The target is a carbonic anhydrase from Acidobacteriota.

Target sequence: MPSFQPQTKINAQPTDALVVFCSDHRFRAGIEEFLNQGLRLNENYDLLVIPGGPQCLTLVEYLPKFSWAGWRWFRFLVEAHDLKQLILVAHQDCGWYKDLPLHLHDSQEPRKRQEQDLRKAQKSLAKEFPDLNIQSYYAEYDAEGRINVEALES

Starting nanobody, numbered sequentially along the chain: QVQLVESGGGLVQAGGSLRLSCAASGRTFSTYNMGWFRQAPGKEREFVAAIQYNGRSTYYADSVKGRFTISRDNAKNTVYLQMNSLKPEDTAVYYCAAIQTFLPTLLRKSAKYWGQGTQVTVSS

Every structure and binding outcome here is computed, and nothing has been measured.

## Trial 1: N33L

N33, in the binder's CDR1, only grazes target N133. Following N33L, the target is predicted to be bound far more weakly than by the starting design. No reliable binding pose emerges. So faint a contact hardly explains the loss, but the small polar side chain may help shape the binder's loops. N33 stays.

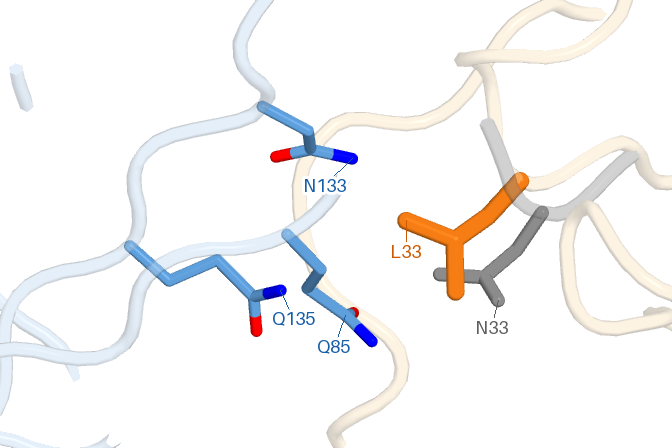
N33L beside target Q85, N133 and Q135, with the old side chain in gray, the new one in orange and target residues in blue. The close-ups each come from a single predicted structure, whose polar contacts are dashed; some don't hold up in repeat predictions, and the text doesn't count them.

## Trial 2: I99R

Binder I99, in CDR3, also lies at the very edge of contact with target N133. According to the prediction, the I99R variant binds much worse than the starting design, and it finds no convincing pose. Target contacts say little about why. Possibly isoleucine supports the base of CDR3, where a long, charged arginine is hard to accommodate. I99 is kept.

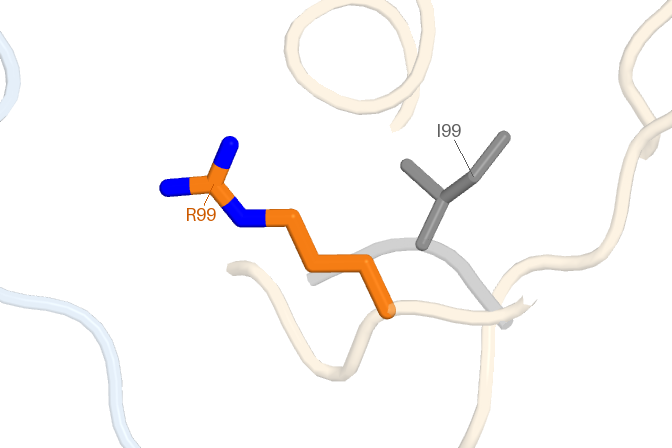
I99R laid onto the earlier design's pose, with no target residue near enough to draw.

## Trial 3: S57H

S57, in the binder's CDR2, rests against R40 on a target loop. When you put S57H into the binder, predicted affinity rises. H57 lies against the same arginine, while binder Y59 stops packing on it but keeps its hydrogen bond. An imidazole ring plausibly offers the arginine a broader surface than serine does. S57H is carried forward.

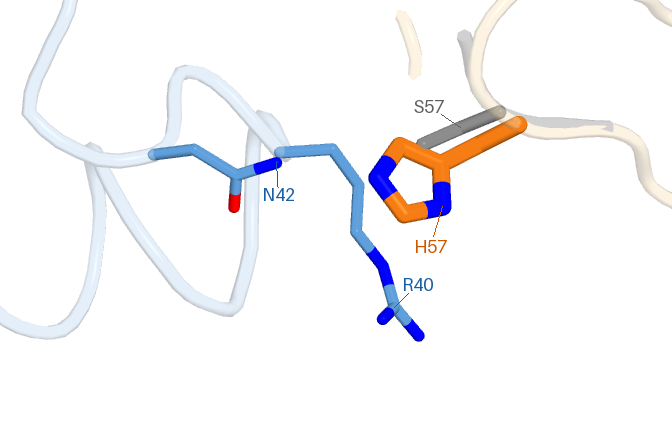
S57H with target R40 and N42.

## Trial 4: R27Q

Binder R27, in CDR1, lies against target D131 and forms a salt bridge with it. As a variant of the best design so far, R27Q is predicted to be a weaker binder. Q27 makes no lasting contact, and binder Q100 also loses its packing on target Q135. Glutamine is polar but neutral, so the missing charge pair is the likeliest cause. R27 stays.

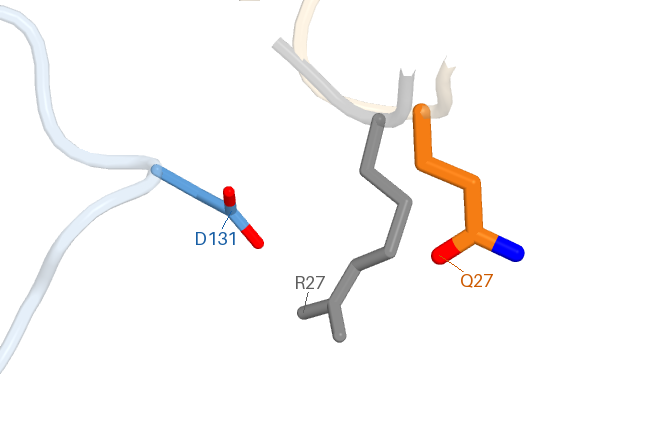
R27Q next to target D131.

## Trial 5: T28Y

The binder's next residue, T28, also sits against target D131. Following T28Y, modelled binding is far poorer than for the best design so far, with no dependable pose. A tyrosine ring is probably too large for a spot so close to the target's loop. The substitution is dropped.

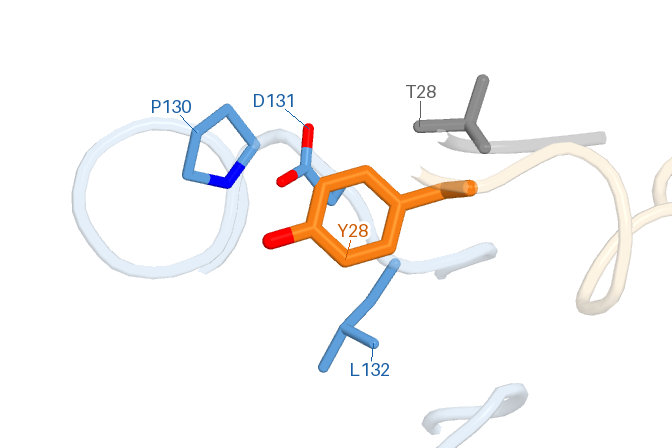
T28Y laid onto the earlier design's pose, beside target P130, D131 and L132.

## Trial 6: T101S

In the best design so far, T101 of CDR3 both touches and hydrogen-bonds to Y137 on a target strand. According to the prediction, the T101S variant binds the target better. S101 keeps the hydrogen bond but not the packing, and binder Q100 no longer packs on target Q135. The contacts alone don't account for a gain, though shedding the methyl group may let the hydroxyl settle more comfortably. T101S is carried forward.

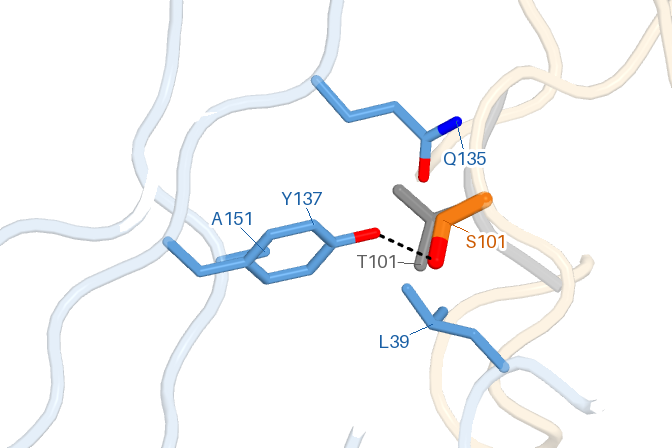
T101S among target L39, Q135, Y137 and A151.

## Trial 7: Y32K

Binder Y32, in CDR1, leans on N133 in a target strand. When you put Y32K into the binder, computed affinity falls sharply. K32 has no stable contact with the target, and the backbone hydrogen bond from neighboring T31 to target N133 disappears too. This suggests that the ring both supplies contact surface and holds CDR1 in position, which a flexible lysine does poorly. Y32 is retained.

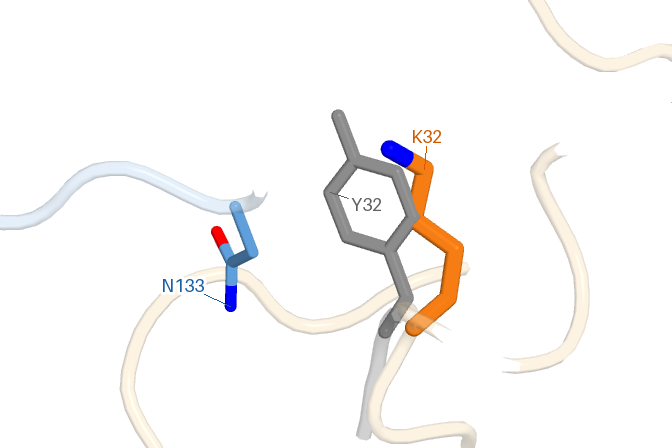
Y32K beside target N133.

## Trial 8: S30D/Q52K/Y53F/S101P

Binder S30 touches target K84, and Q52 hydrogen-bonds to the backbone of target L39 and R40. Binder Y53 hydrogen-bonds to target D16 while nestling against D16, K84 and Q85, and S101 bonds to target Y137. As a variant of the best design so far, S30D/Q52K/Y53F/S101P is expected to be a much weaker binder.

It yields no trustworthy pose. Phenylalanine and proline each remove a hydrogen-bonding hydroxyl, and lysine brings positive charge near target R40. Any of these could hurt, as could S30D, and the trial can't separate them. None is kept.

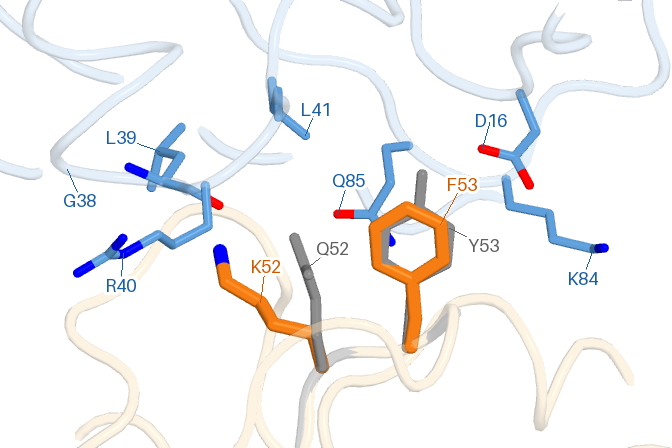
Q52K/Y53F laid onto the earlier design's pose, with target D16, G38, L39, R40, L41, K84 and Q85.

## Trial 9: R27I/T31V/S101L/L103R

Binder R27 pairs with target D131. Binder T31 touches target K84, makes backbone hydrogen bonds to Q85 and N133, and also bonds to the backbone of D131. In CDR3, S101 bonds to target Y137, and L103 covers F34 and G38 on a target helix. Following R27I/T31V/S101L/L103R, the target is predicted to be bound far less well than by the best design so far.

The variant has no reliable pose. Three polar contact residues become hydrophobic while a charge lands on a nonpolar patch, so there are several plausible causes. All four substitutions are discarded.

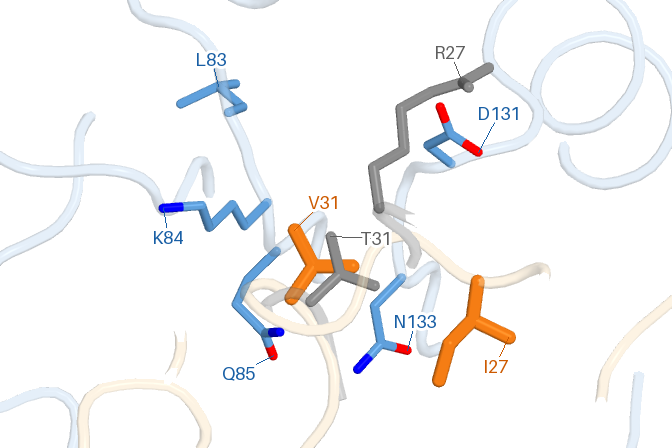
R27I/T31V laid onto the earlier design's pose, near target L83, K84, Q85, D131 and N133.

## Trial 10: N33Y

This trial returns to binder N33 and its marginal contact with target N133. According to the prediction, the N33Y variant binds much worse than the best design so far, and no convincing pose is found. Both leucine and tyrosine fare badly here, which suggests that the position needs asparagine's compact size or its amide, whatever its direct contribution to the interface. N33 stays.

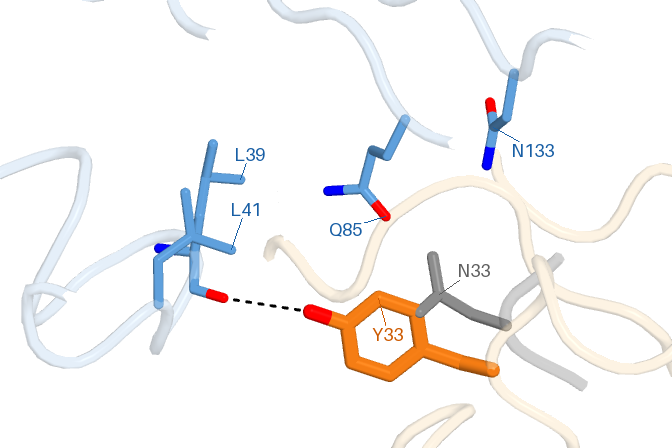
N33Y with target L39, L41, Q85 and N133.

## Trial 11: T28V

Binder T28 still rests on target D131. When you put T28V into the binder, predicted affinity holds about level. V28 shows no consistent target contact, so neither that touch nor the hydroxyl seems to matter much. Valine is nearly the same shape as threonine, which supports size as the problem with tyrosine. The best design so far keeps T28.

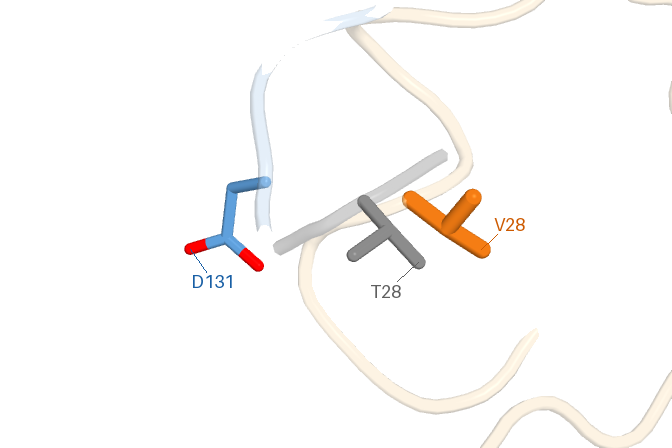
T28V next to target D131.

## Trial 12: T28V/S30I/T31S/R56G

Binder T28 touches target D131, and S30 and T31 touch target K84, with T31 also hydrogen-bonding to Q85, N133 and D131. In CDR2, R56 hydrogen-bonds to target Q13. As a variant of the best design so far, T28V/S30I/T31S/R56G is predicted to be a stronger binder.

V28 now lies against D131, I30 rests on K84, and S31 keeps all of threonine's contacts. G56 gives up the bond to Q13, while binder Q100 regains its packing on target Q135. Isoleucine may suit the hydrocarbon stem of the lysine, and serine preserves the hydroxyl with less bulk. T28V alone made little difference, and the others are not tested singly, so the credit belongs to the set. All four are carried forward.

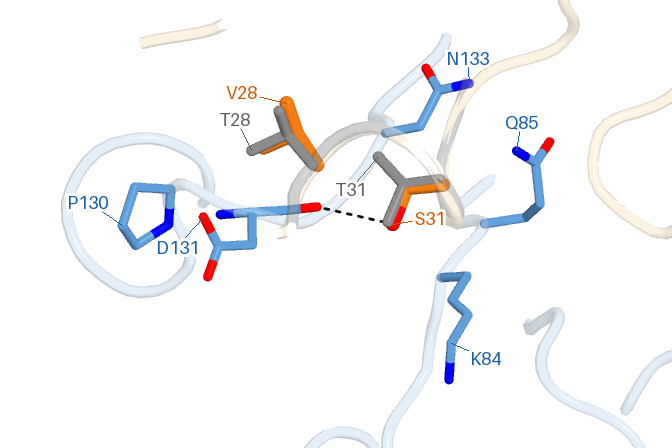
T28V/T31S with target K84, Q85, P130, D131 and N133.

## Trial 13: S101L

Binder S101 contacts the target through its hydrogen bond to Y137. Following S101L, modelled binding is far weaker than for the best design so far, and there is no dependable pose. Leucine is bulkier and has no hydroxyl to make that bond. With serine also outperforming threonine, the site appears to prefer a small polar group. S101 stays.

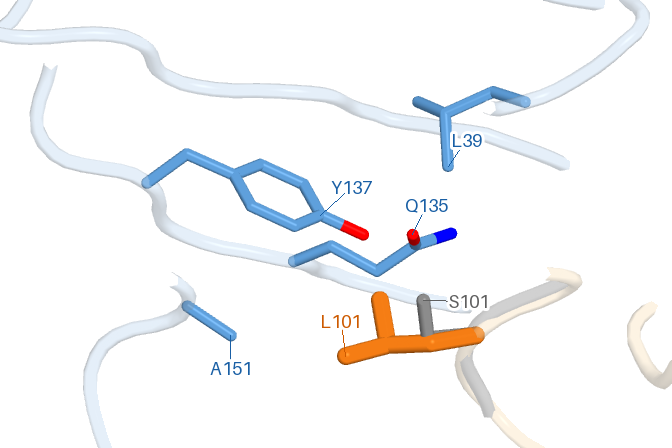
S101L laid onto the earlier design's pose, among target L39, Q135, Y137 and A151.

## Trial 14: V28L/S31E/Y32L/Y59D

Binder V28 sits on target D131, and S31 touches K84 and hydrogen-bonds to Q85, N133 and D131. Binder Y32 leans on target N133, and Y59 hydrogen-bonds to target R40. According to the prediction, the V28L/S31E/Y32L/Y59D variant binds far worse than the best design so far.

No credible pose remains. Glutamate may crowd the snug site at position 31 and repel target D131, and both tyrosine rings are gone, but the blame can't be assigned to one substitution. None is adopted.

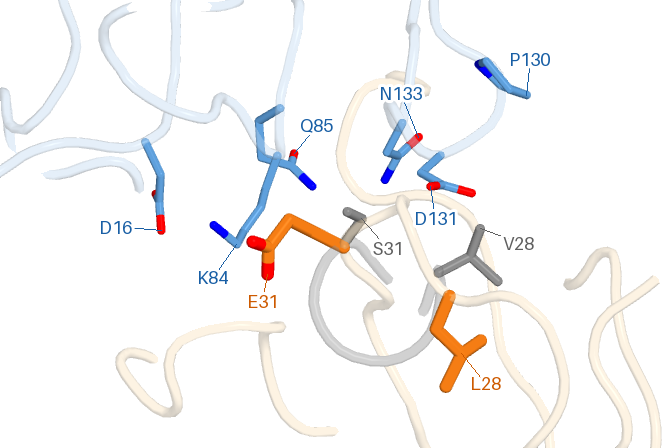
V28L/S31E laid onto the earlier design's pose, with target D16, K84, Q85, P130, D131 and N133.

## Trial 15: L106R

Binder L106, in CDR3, just brushes A151 on a target strand. When you put L106R into the binder, expected affinity drops steeply, and the variant lacks a reliable pose. That slight contact is not enough to explain the result. The leucine may instead help CDR3 pack against the rest of the nanobody. L106 is kept.

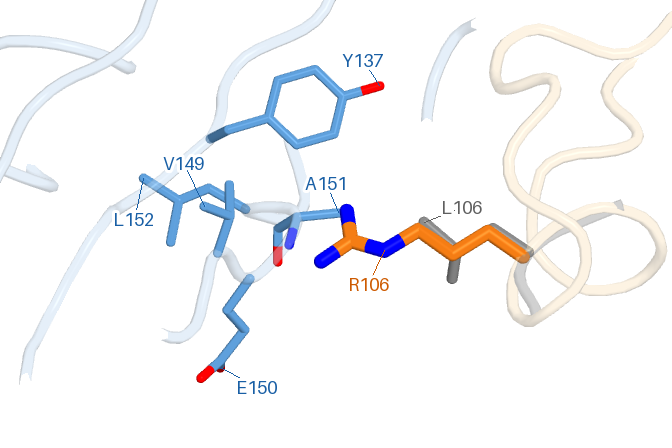
L106R laid onto the earlier design's pose, near target Y137, V149, E150, A151 and L152.

## The final design and what the target wants

The best design overall comes from trial 12 and carries T28V/S30I/T31S/R56G/S57H/T101S. It is predicted to bind far better than the starting nanobody, although its modelled interface is only moderately certain.

Final sequence: QVQLVESGGGLVQAGGSLRLSCAASGRVFISYNMGWFRQAPGKEREFVAAIQYNGGHTYYADSVKGRFTISRDNAKNTVYLQMNSLKPEDTAVYYCAAIQSFLPTLLRKSAKYWGQGTQVTVSS

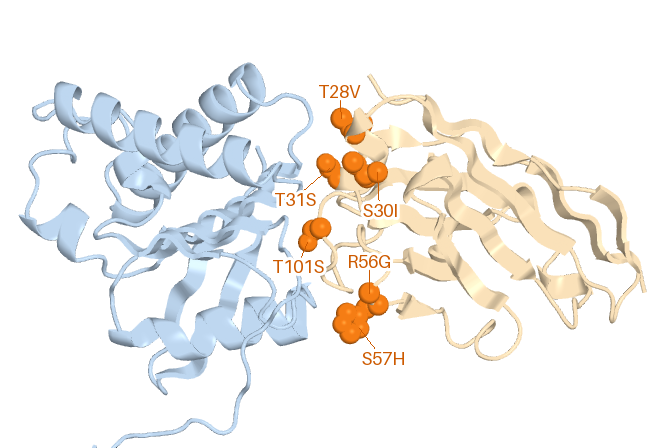
The whole final complex, with the target in pale blue, the binder in pale orange and the side chains that differ from the start as orange spheres.

In CDR1, the predictions favor arginine at 27 near target D131, a compact threonine or valine at 28, and tyrosine at 32 against target N133. A small hydroxyl residue at 31 sits in the hydrogen-bond network with target Q85, N133 and D131. Isoleucine fits at 30 against target K84, though it is supported only as part of a set.

In CDR2, they favor histidine over serine at 57 against target R40, a residue also engaged by binder Q52, Y59 and F102. Binder Y53 supplies a ring for target K84 and Q85 and a hydroxyl for D16, while the bond from position 56 to Q13 appears dispensable. In CDR3, Q100 hydrogen-bonds along the target strand from N133 to Q135, serine is preferred at 101 for Y137, and hydrophobic L103 covers F34, G38 and L39. The roles of binder 52, 53, 59, 100, 102 and 103 rest mainly on modelled contacts, since none is changed alone.

The predictions argue against large side chains at binder positions 28, 33 and 101, removing the charge at 27, and placing a positive charge at 32, 99 or 106. They also favor leaving N33, I99 and L106 as they are, even though these residues hardly reach the target.